# Side-chain edits in a helical minibinder against EIIBCA-Man

The target was EIIBCA-Man, a mannose phosphotransferase system protein, of which the sequence used may represent a single domain.

Target sequence: MGTNIFNKEYVFLNVDAKSKVEVLKFISKKAKDLNLAEDESLVYEGLMAREEQFTTNLGESIAIPHTKNDAIENPAVVVLKFNEDVVWNEGEDKVKLAISLLMPGKSKENIHLKLLSSLSRKLINKEFKDSLLKSDNVEEISNLINEALGL

The site comprised a helical stretch from target H112 to K129, the loop from F54 to E60, and neighbouring residues including R50, H66 and K68. A 70-residue minibinder lay across it with two helices joined by a loop.

Starting binder sequence: MSEEEEEEEEEERRKRRRMIMRLIQILRQELVDVVYDEDGENARERIEEIMDLIDELIKEMEEEEEEEEQ

Predicted structure:
Amino acid sequence: MGTNIFNKEYVFLNVDAKSKVEVLKFISKKAKDLNLAEDESLVYEGLMAREEQFTTNLGESIAIPHTKNDAIENPAVVVLKFNEDVVWNEGEDKVKLAISLLMPGKSKENIHLKLLSSLSRKLINKEFKDSLLKSDNVEEISNLINEALGL
Amino acid sequence: MSEEEEEEEEEERRKRRRMIMRLIQILRQELVDVVYDEDGENARERIEEIMDLIDELIKEMEEEEEEEEQ
Repeated sequence: MGTNIFNKEYVFLNVDAKSKVEVLKFISKKAKDLNLAEDESLVYEGLMAREEQFTTNLGESIAIPHTKNDAIENPAVVVLKFNEDVVWNEGEDKVKLAISLLMPGKSKENIHLKLLSSLSRKLINKEFKDSLLKSDNVEEISNLINEALGL
Repeated sequence: MSEEEEEEEEEERRKRRRMIMRLIQILRQELVDVVYDEDGENARERIEEIMDLIDELIKEMEEEEEEEEQ
């Protein structure tokens, strides 16, 4: 059972990224830095492969890049807020906030789907979404994310 | 209600509907992955969870449409 899927150390504010590729590379590097994975290139490849199946840009300035693959050793949720709006894909709304789910490929528990489901239910709530987007406070953001994940 | 307030509410409804559609599409992709990658017991549980959430999101859209038609 994962004991530390999310905490405030996984929240990164004022991230300098200009594109989806730069965002996914940032997430991949942090996954290695946080000891969630040994090979950041494999994390990046997993995140990008998922994006290529269908965009994770939800609109409303939020993207949820995610991957379930063998490169991830420990499940985690990583949150990014950007200094400037990020161009994700051509024709899509720009992104201000990314919530990334990084899940091991060989989990017997369905934690990936539970987290995605819980997060999805909160993100369609306007008040919750607005609170996340307006906050520049790590503690506030952490509390909101914990609420959404059911932890 | 002023015209500006009505336009803002209409815009928010369109944004919320689009976001819900994107979530449904993402969940459908998760369903495809489950069908091809999981064993039977785990696949059944994941499929049921995905279907329940998709049904809930569809219900949210249907309730929004009924309010617009009134």

All complexes were modelled, and the binding outcomes drawn from them are predictions rather than measurements. Each variant was made by editing the current lead, initially the starting binder.

## The central contacts and the helix 2 face

Per the model, binding after L23E and L57M moved downward relative to the current lead. Binder position 23, in helix 1, still touched target L58 and S120, while M57 in helix 2 only grazed S120. Placing a carboxylate against leucine probably carried a desolvation cost, although the edits were not separated.

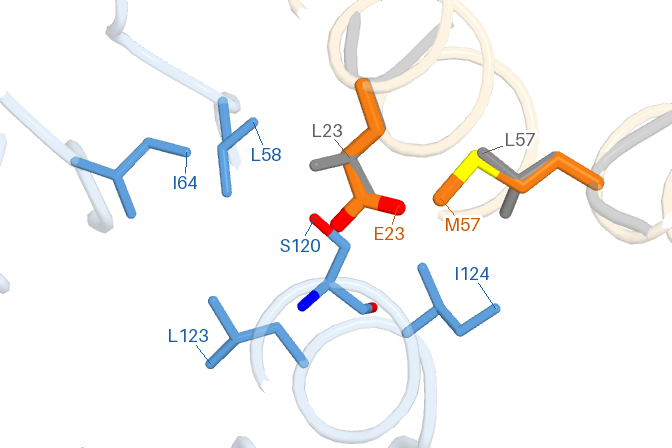
L23E and L57M near target L58, S120 and I124, with old side chains in gray, new ones in orange and target residues in blue. Only one of the repeated predictions is pictured each time, with dashes for its possible hydrogen bonds; some don't hold up in repeat predictions, and the text doesn't count them.

With I26T and R46Q, predicted binding held steady versus the current lead. In helix 1, the smaller threonine exchanged contacts with target F54, T56 and I64 for one with L116. In helix 2, glutamine removed a positive charge near target K68 and hydrogen-bonded to N110. A loss and a gain may have cancelled.

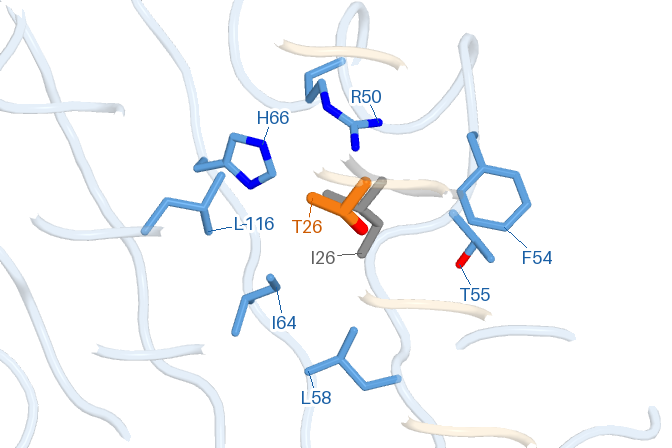
I26T among target F54, L58, I64 and L116.

The K15L and I50M variant was expected to bind about as well as the current lead. Binder position 15, in helix 1, still met target E60, and position 50, in helix 2, still met L113. Both new side chains thus kept the old partners.

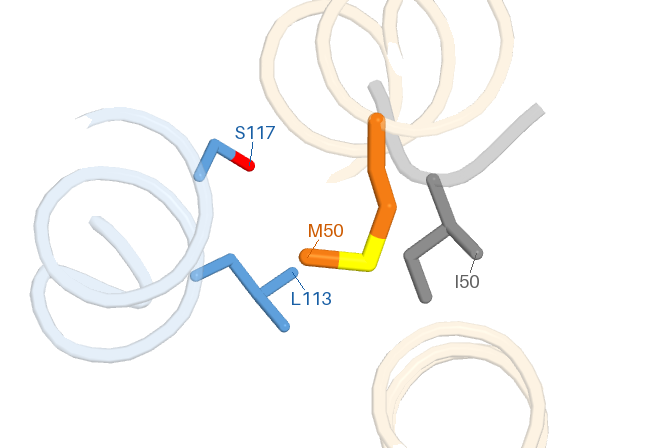
I50M beside target L113 and S117.

Modelled binding after R46Q alone moved upward, and this variant became the current lead. Arginine had sat close to the like-charged target K68, whereas glutamine kept the L113 contact and added N110. Relief of repulsion was a plausible cause. The result also suggested that I26T had earlier offset this benefit.

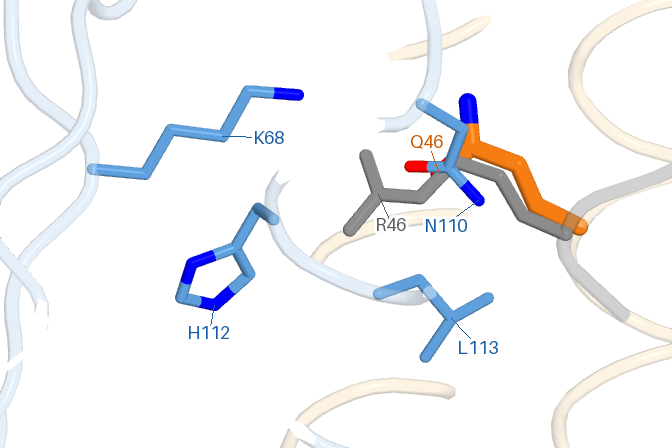
R46Q with target K68, N110 and L113.

## The histidine pocket and flanking surfaces

With E30V and E56G, predicted binding deteriorated versus the current lead. Binder E30, in helix 1, had formed a salt bridge with target R50 and hydrogen bonds with H66 and H112, while valine only brushed L116. Glycine removed helix 2's salt bridge to target R121 and may also have destabilized that helix. Either edit could have been responsible.

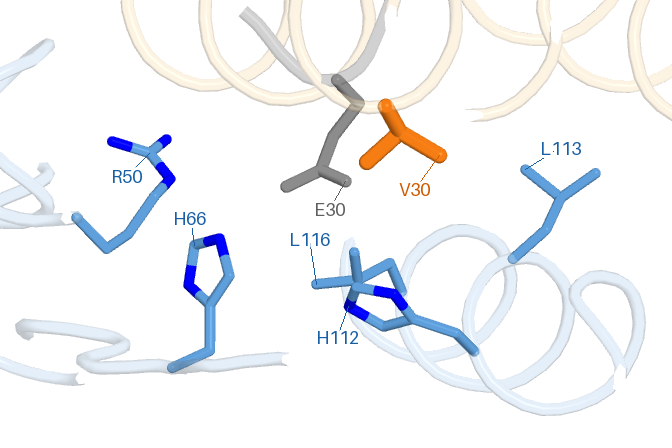
E30V facing target R50, H66 and H112.

The R18F and L27F variant was expected to bind more avidly than the current lead, and replaced it. In helix 1, R18 had only skimmed target D93, but phenylalanine settled against L58 and G59. Binder F27 extended the leucine's contact with target L116 to S117 and S120. Broader surface burial probably helped, though neither ring could be credited alone.

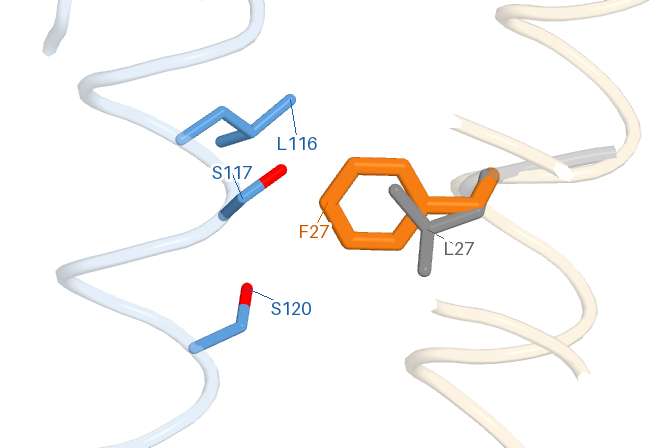
L27F against target L116, S117 and S120.

Per the model, binding after Q25I and E30N moved downward from the current lead. Binder position 25, in helix 1, stayed against target F54. The shorter, neutral N30 hydrogen-bonded to target R50 and H66 but lost the salt bridge and the contacts with H112, L113 and L116. Those losses made position 30 the likelier cause.

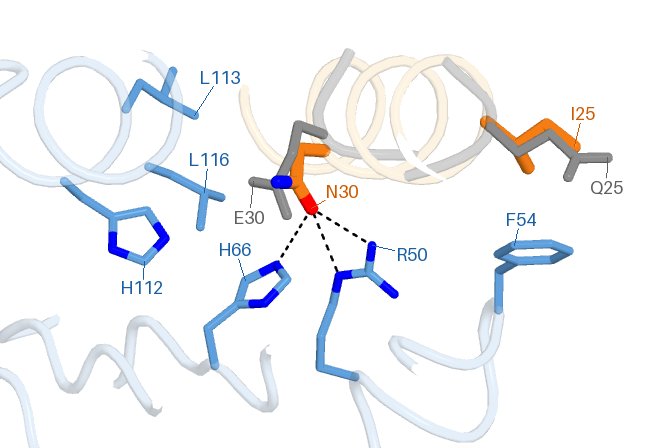
E30N and Q25I near target R50, F54, H66 and H112.

With Y36Q and L53F, predicted binding improved over the current lead, and both edits were carried forward. Binder position 36, in helix 1, had no lasting target contact in either form. In helix 2, F53 kept target S117 and R121 and reached S120, which binder F27 ceased to touch. A ring plausibly suited these small serines and the long arginine side chain, but its effect was not isolated.

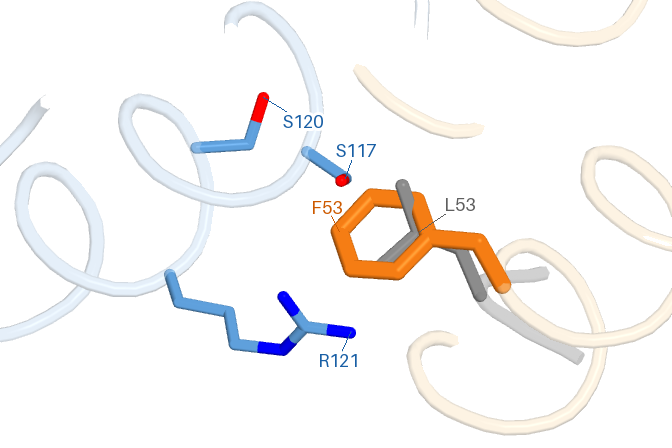
L53F against target S117, S120 and R121.

## The surroundings of target R50 and N110

The Q29L and E48R variant was expected to bind much as the current lead did. In helix 1, leucine gave up the glutamine's contact with target R50 and hydrogen bond to Q53, resting instead against Q53 and F54. Binder E30 also lost its R50 salt bridge, a loss the new nonpolar contact may have offset. Position 48, in helix 2, stayed clear of the target.

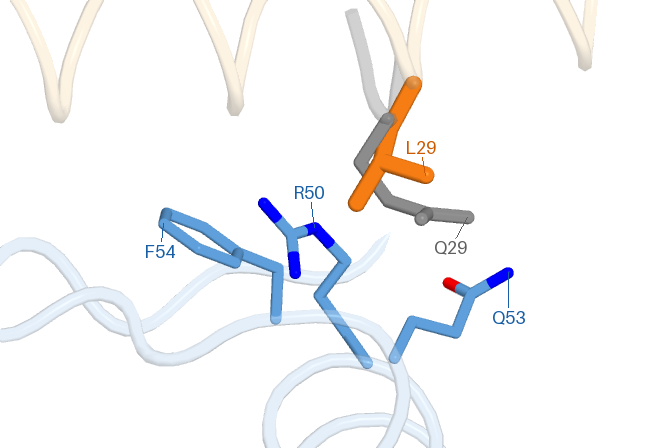
Q29L beside target R50, Q53 and F54.

Modelled binding after E49M moved neither up nor down. Methionine in helix 2 lay more firmly against target N110, L113 and K114, which glutamate had only grazed. Closer contact here brought no evident benefit.

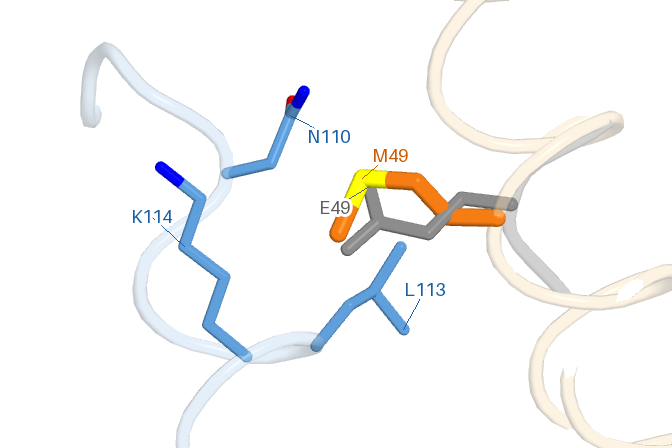
E49M with target N110, L113 and K114.

With K15R and I26W, predicted binding deteriorated versus the current lead. Binder R15 gained a salt bridge with target E60, and W26 added contacts with L58, H66 and L116 and a hydrogen bond to the T55 backbone. However, hydrogen bonds from binder Q29 to target Q53 and from binder E30 to target H66 disappeared, as did the contact of binder F18 with L58. The bulky indole may have displaced its neighbours.

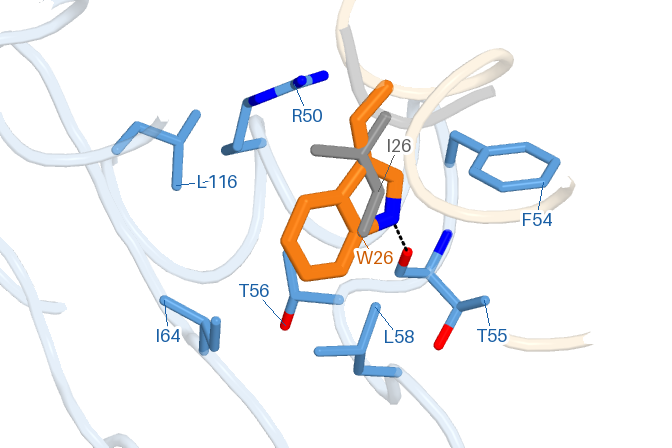
I26W among target F54, T55, T56, L58, I64 and L116.

The F27V and Q46I variant was expected to bind less avidly than the current lead. Valine lost target S117 and scarcely reached L116. Isoleucine still touched target N110 but could not hydrogen-bond to it, and lost L113. Both branched side chains seemed too short, although their separate costs were unknown.

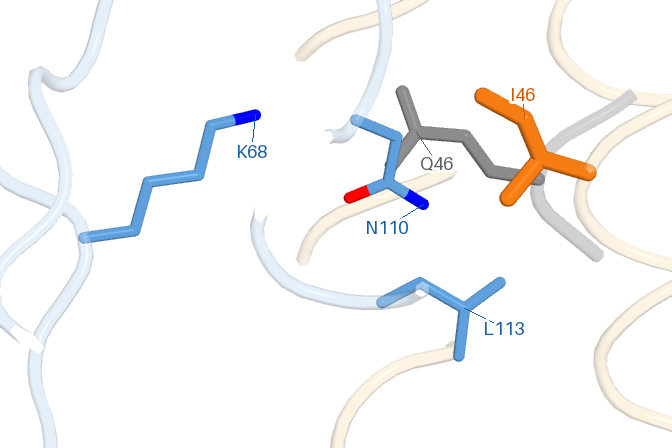
Q46I near target K68, N110 and L113.

Per the model, binding after E30A and E56K moved downward from the current lead. Neither new residue held a target contact. Alanine abandoned the pocket around target R50, H66 and H112, and lysine replaced the acidic partner of target R121 with a like charge. Every replacement of binder E30 had accompanied a predicted decline, though always with a second edit.

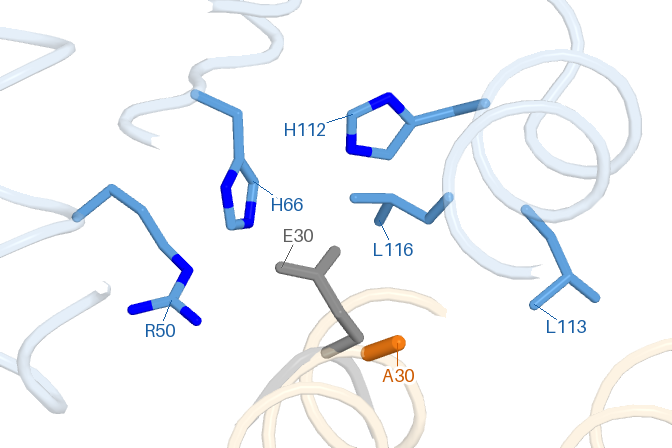
E30A facing target R50, H66 and H112.

## The rim of the interface

With R16A and E62R, predicted binding held steady versus the current lead. In helix 1, alanine lost the arginine's hydrogen bond to the target I124 backbone and only brushed E60. Binder position 62, in helix 2, stayed off the target. The bond appeared dispensable, perhaps because water competes well at an interface edge.

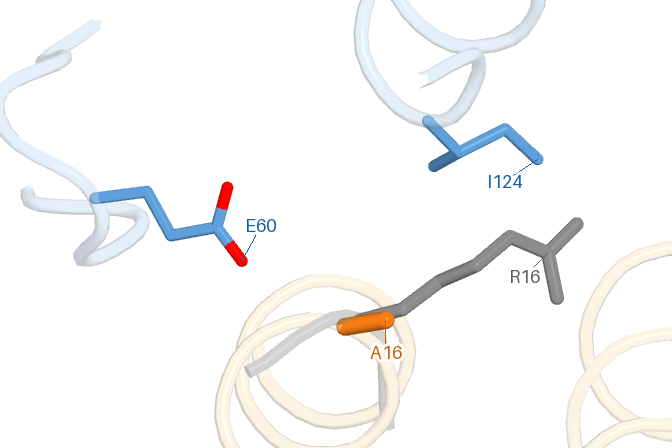
R16A near target E60 and I124.

The M21K and E60L variant was expected to match the current lead in binding. Binder position 21, in helix 1, had no lasting target contact before or after, and the new leucine in helix 2 merely grazed target I124. Binder R16 traded its hydrogen bond for simple contact with I124, again without evident cost.

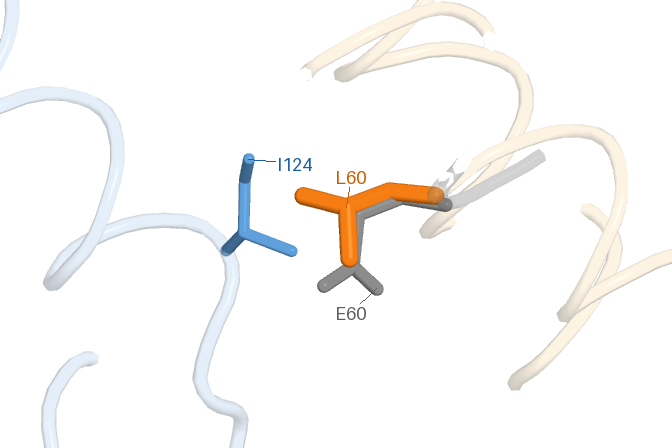
E60L beside target I124.

Modelled binding after Q29L and E63R stayed level with the current lead. Binder L29 again rested against target Q53 and F54 as the neighbouring polar links to R50 were lost. Position 63, in helix 2, did not engage the target with either charge.

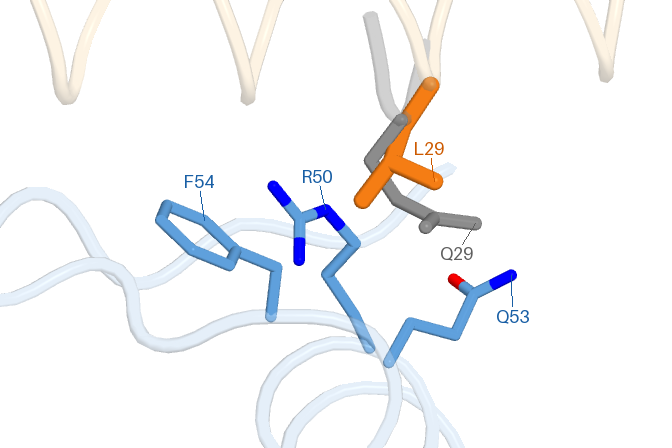
Q29L with target R50, Q53 and F54.

With Q29L alone, predicted binding again held steady. The same exchange of contacts recurred, confirming that it arose from the leucine. The salt bridge from binder E30 to target R50 was therefore not indispensable in this setting.

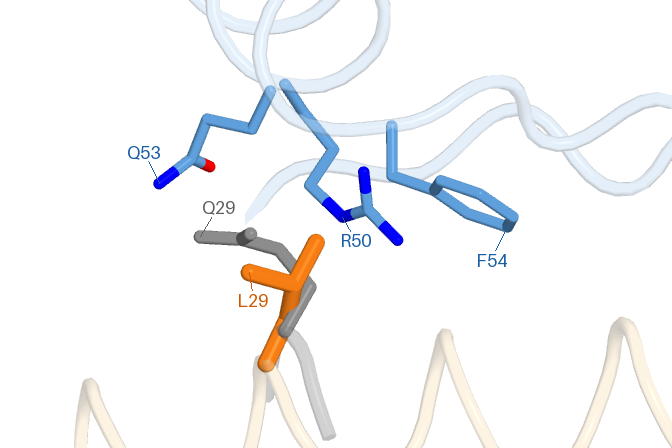
Q29L as a single edit, near target R50, Q53 and F54.

The E12Q and R16K variant was expected to bind about as well as the current lead. In helix 1, Q12 kept the target K126 contact while removing a negative charge near target E60. Binder K16 lost the backbone hydrogen bond and only skimmed target I124. This edge again appeared tolerant.

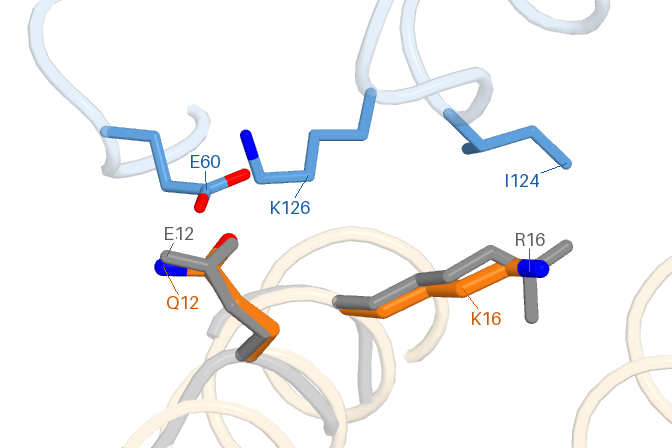
E12Q and R16K near target E60, I124 and K126.

## The interface as a whole

The best design carried R18F, L27F, Y36Q, R46Q and L53F. Its predicted binding was far better than that of the starting binder, and its interface was modelled with confidence.

Final binder sequence: MSEEEEEEEEEERRKRRFMIMRLIQIFRQELVDVVQDEDGENAREQIEEIMDFIDELIKEMEEEEEEEEQ

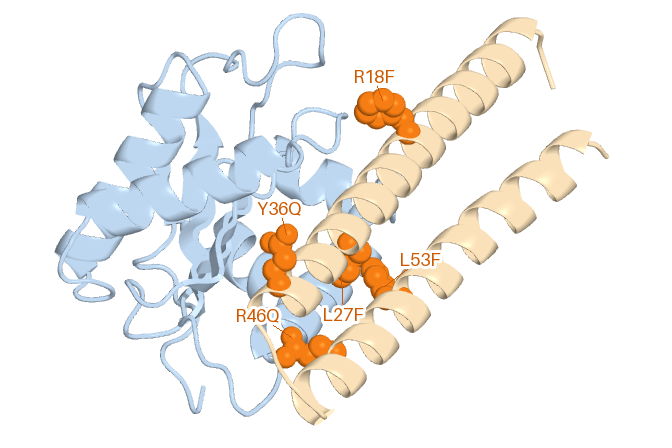
The final complex, with the target in pale blue, the binder in pale orange and side chains that differ from the start as orange spheres.

The predictions favored a nonpolar binder core: F18, M19 and L23 around target L58, a medium-sized I26 against target F54 and I64, and rings at 27 and 53 over target L116 to R121. They favored glutamate at binder 30 for the target's histidine pocket, glutamate at 56 opposite target R121, and neutral, polar glutamine at 46 near target K68 and N110. Only R46Q was shown to improve predicted binding by itself, so the other preferences were inferred from paired edits or retained contacts.

Binder positions 12, 16, 29, 49 and 50 accepted the substitutions tried, as did those off the target. The predictions argued against charge at binder 23, a much smaller or bulkier residue at 26, shorter side chains at 27 and 30, and positive charge facing target K68 or R121.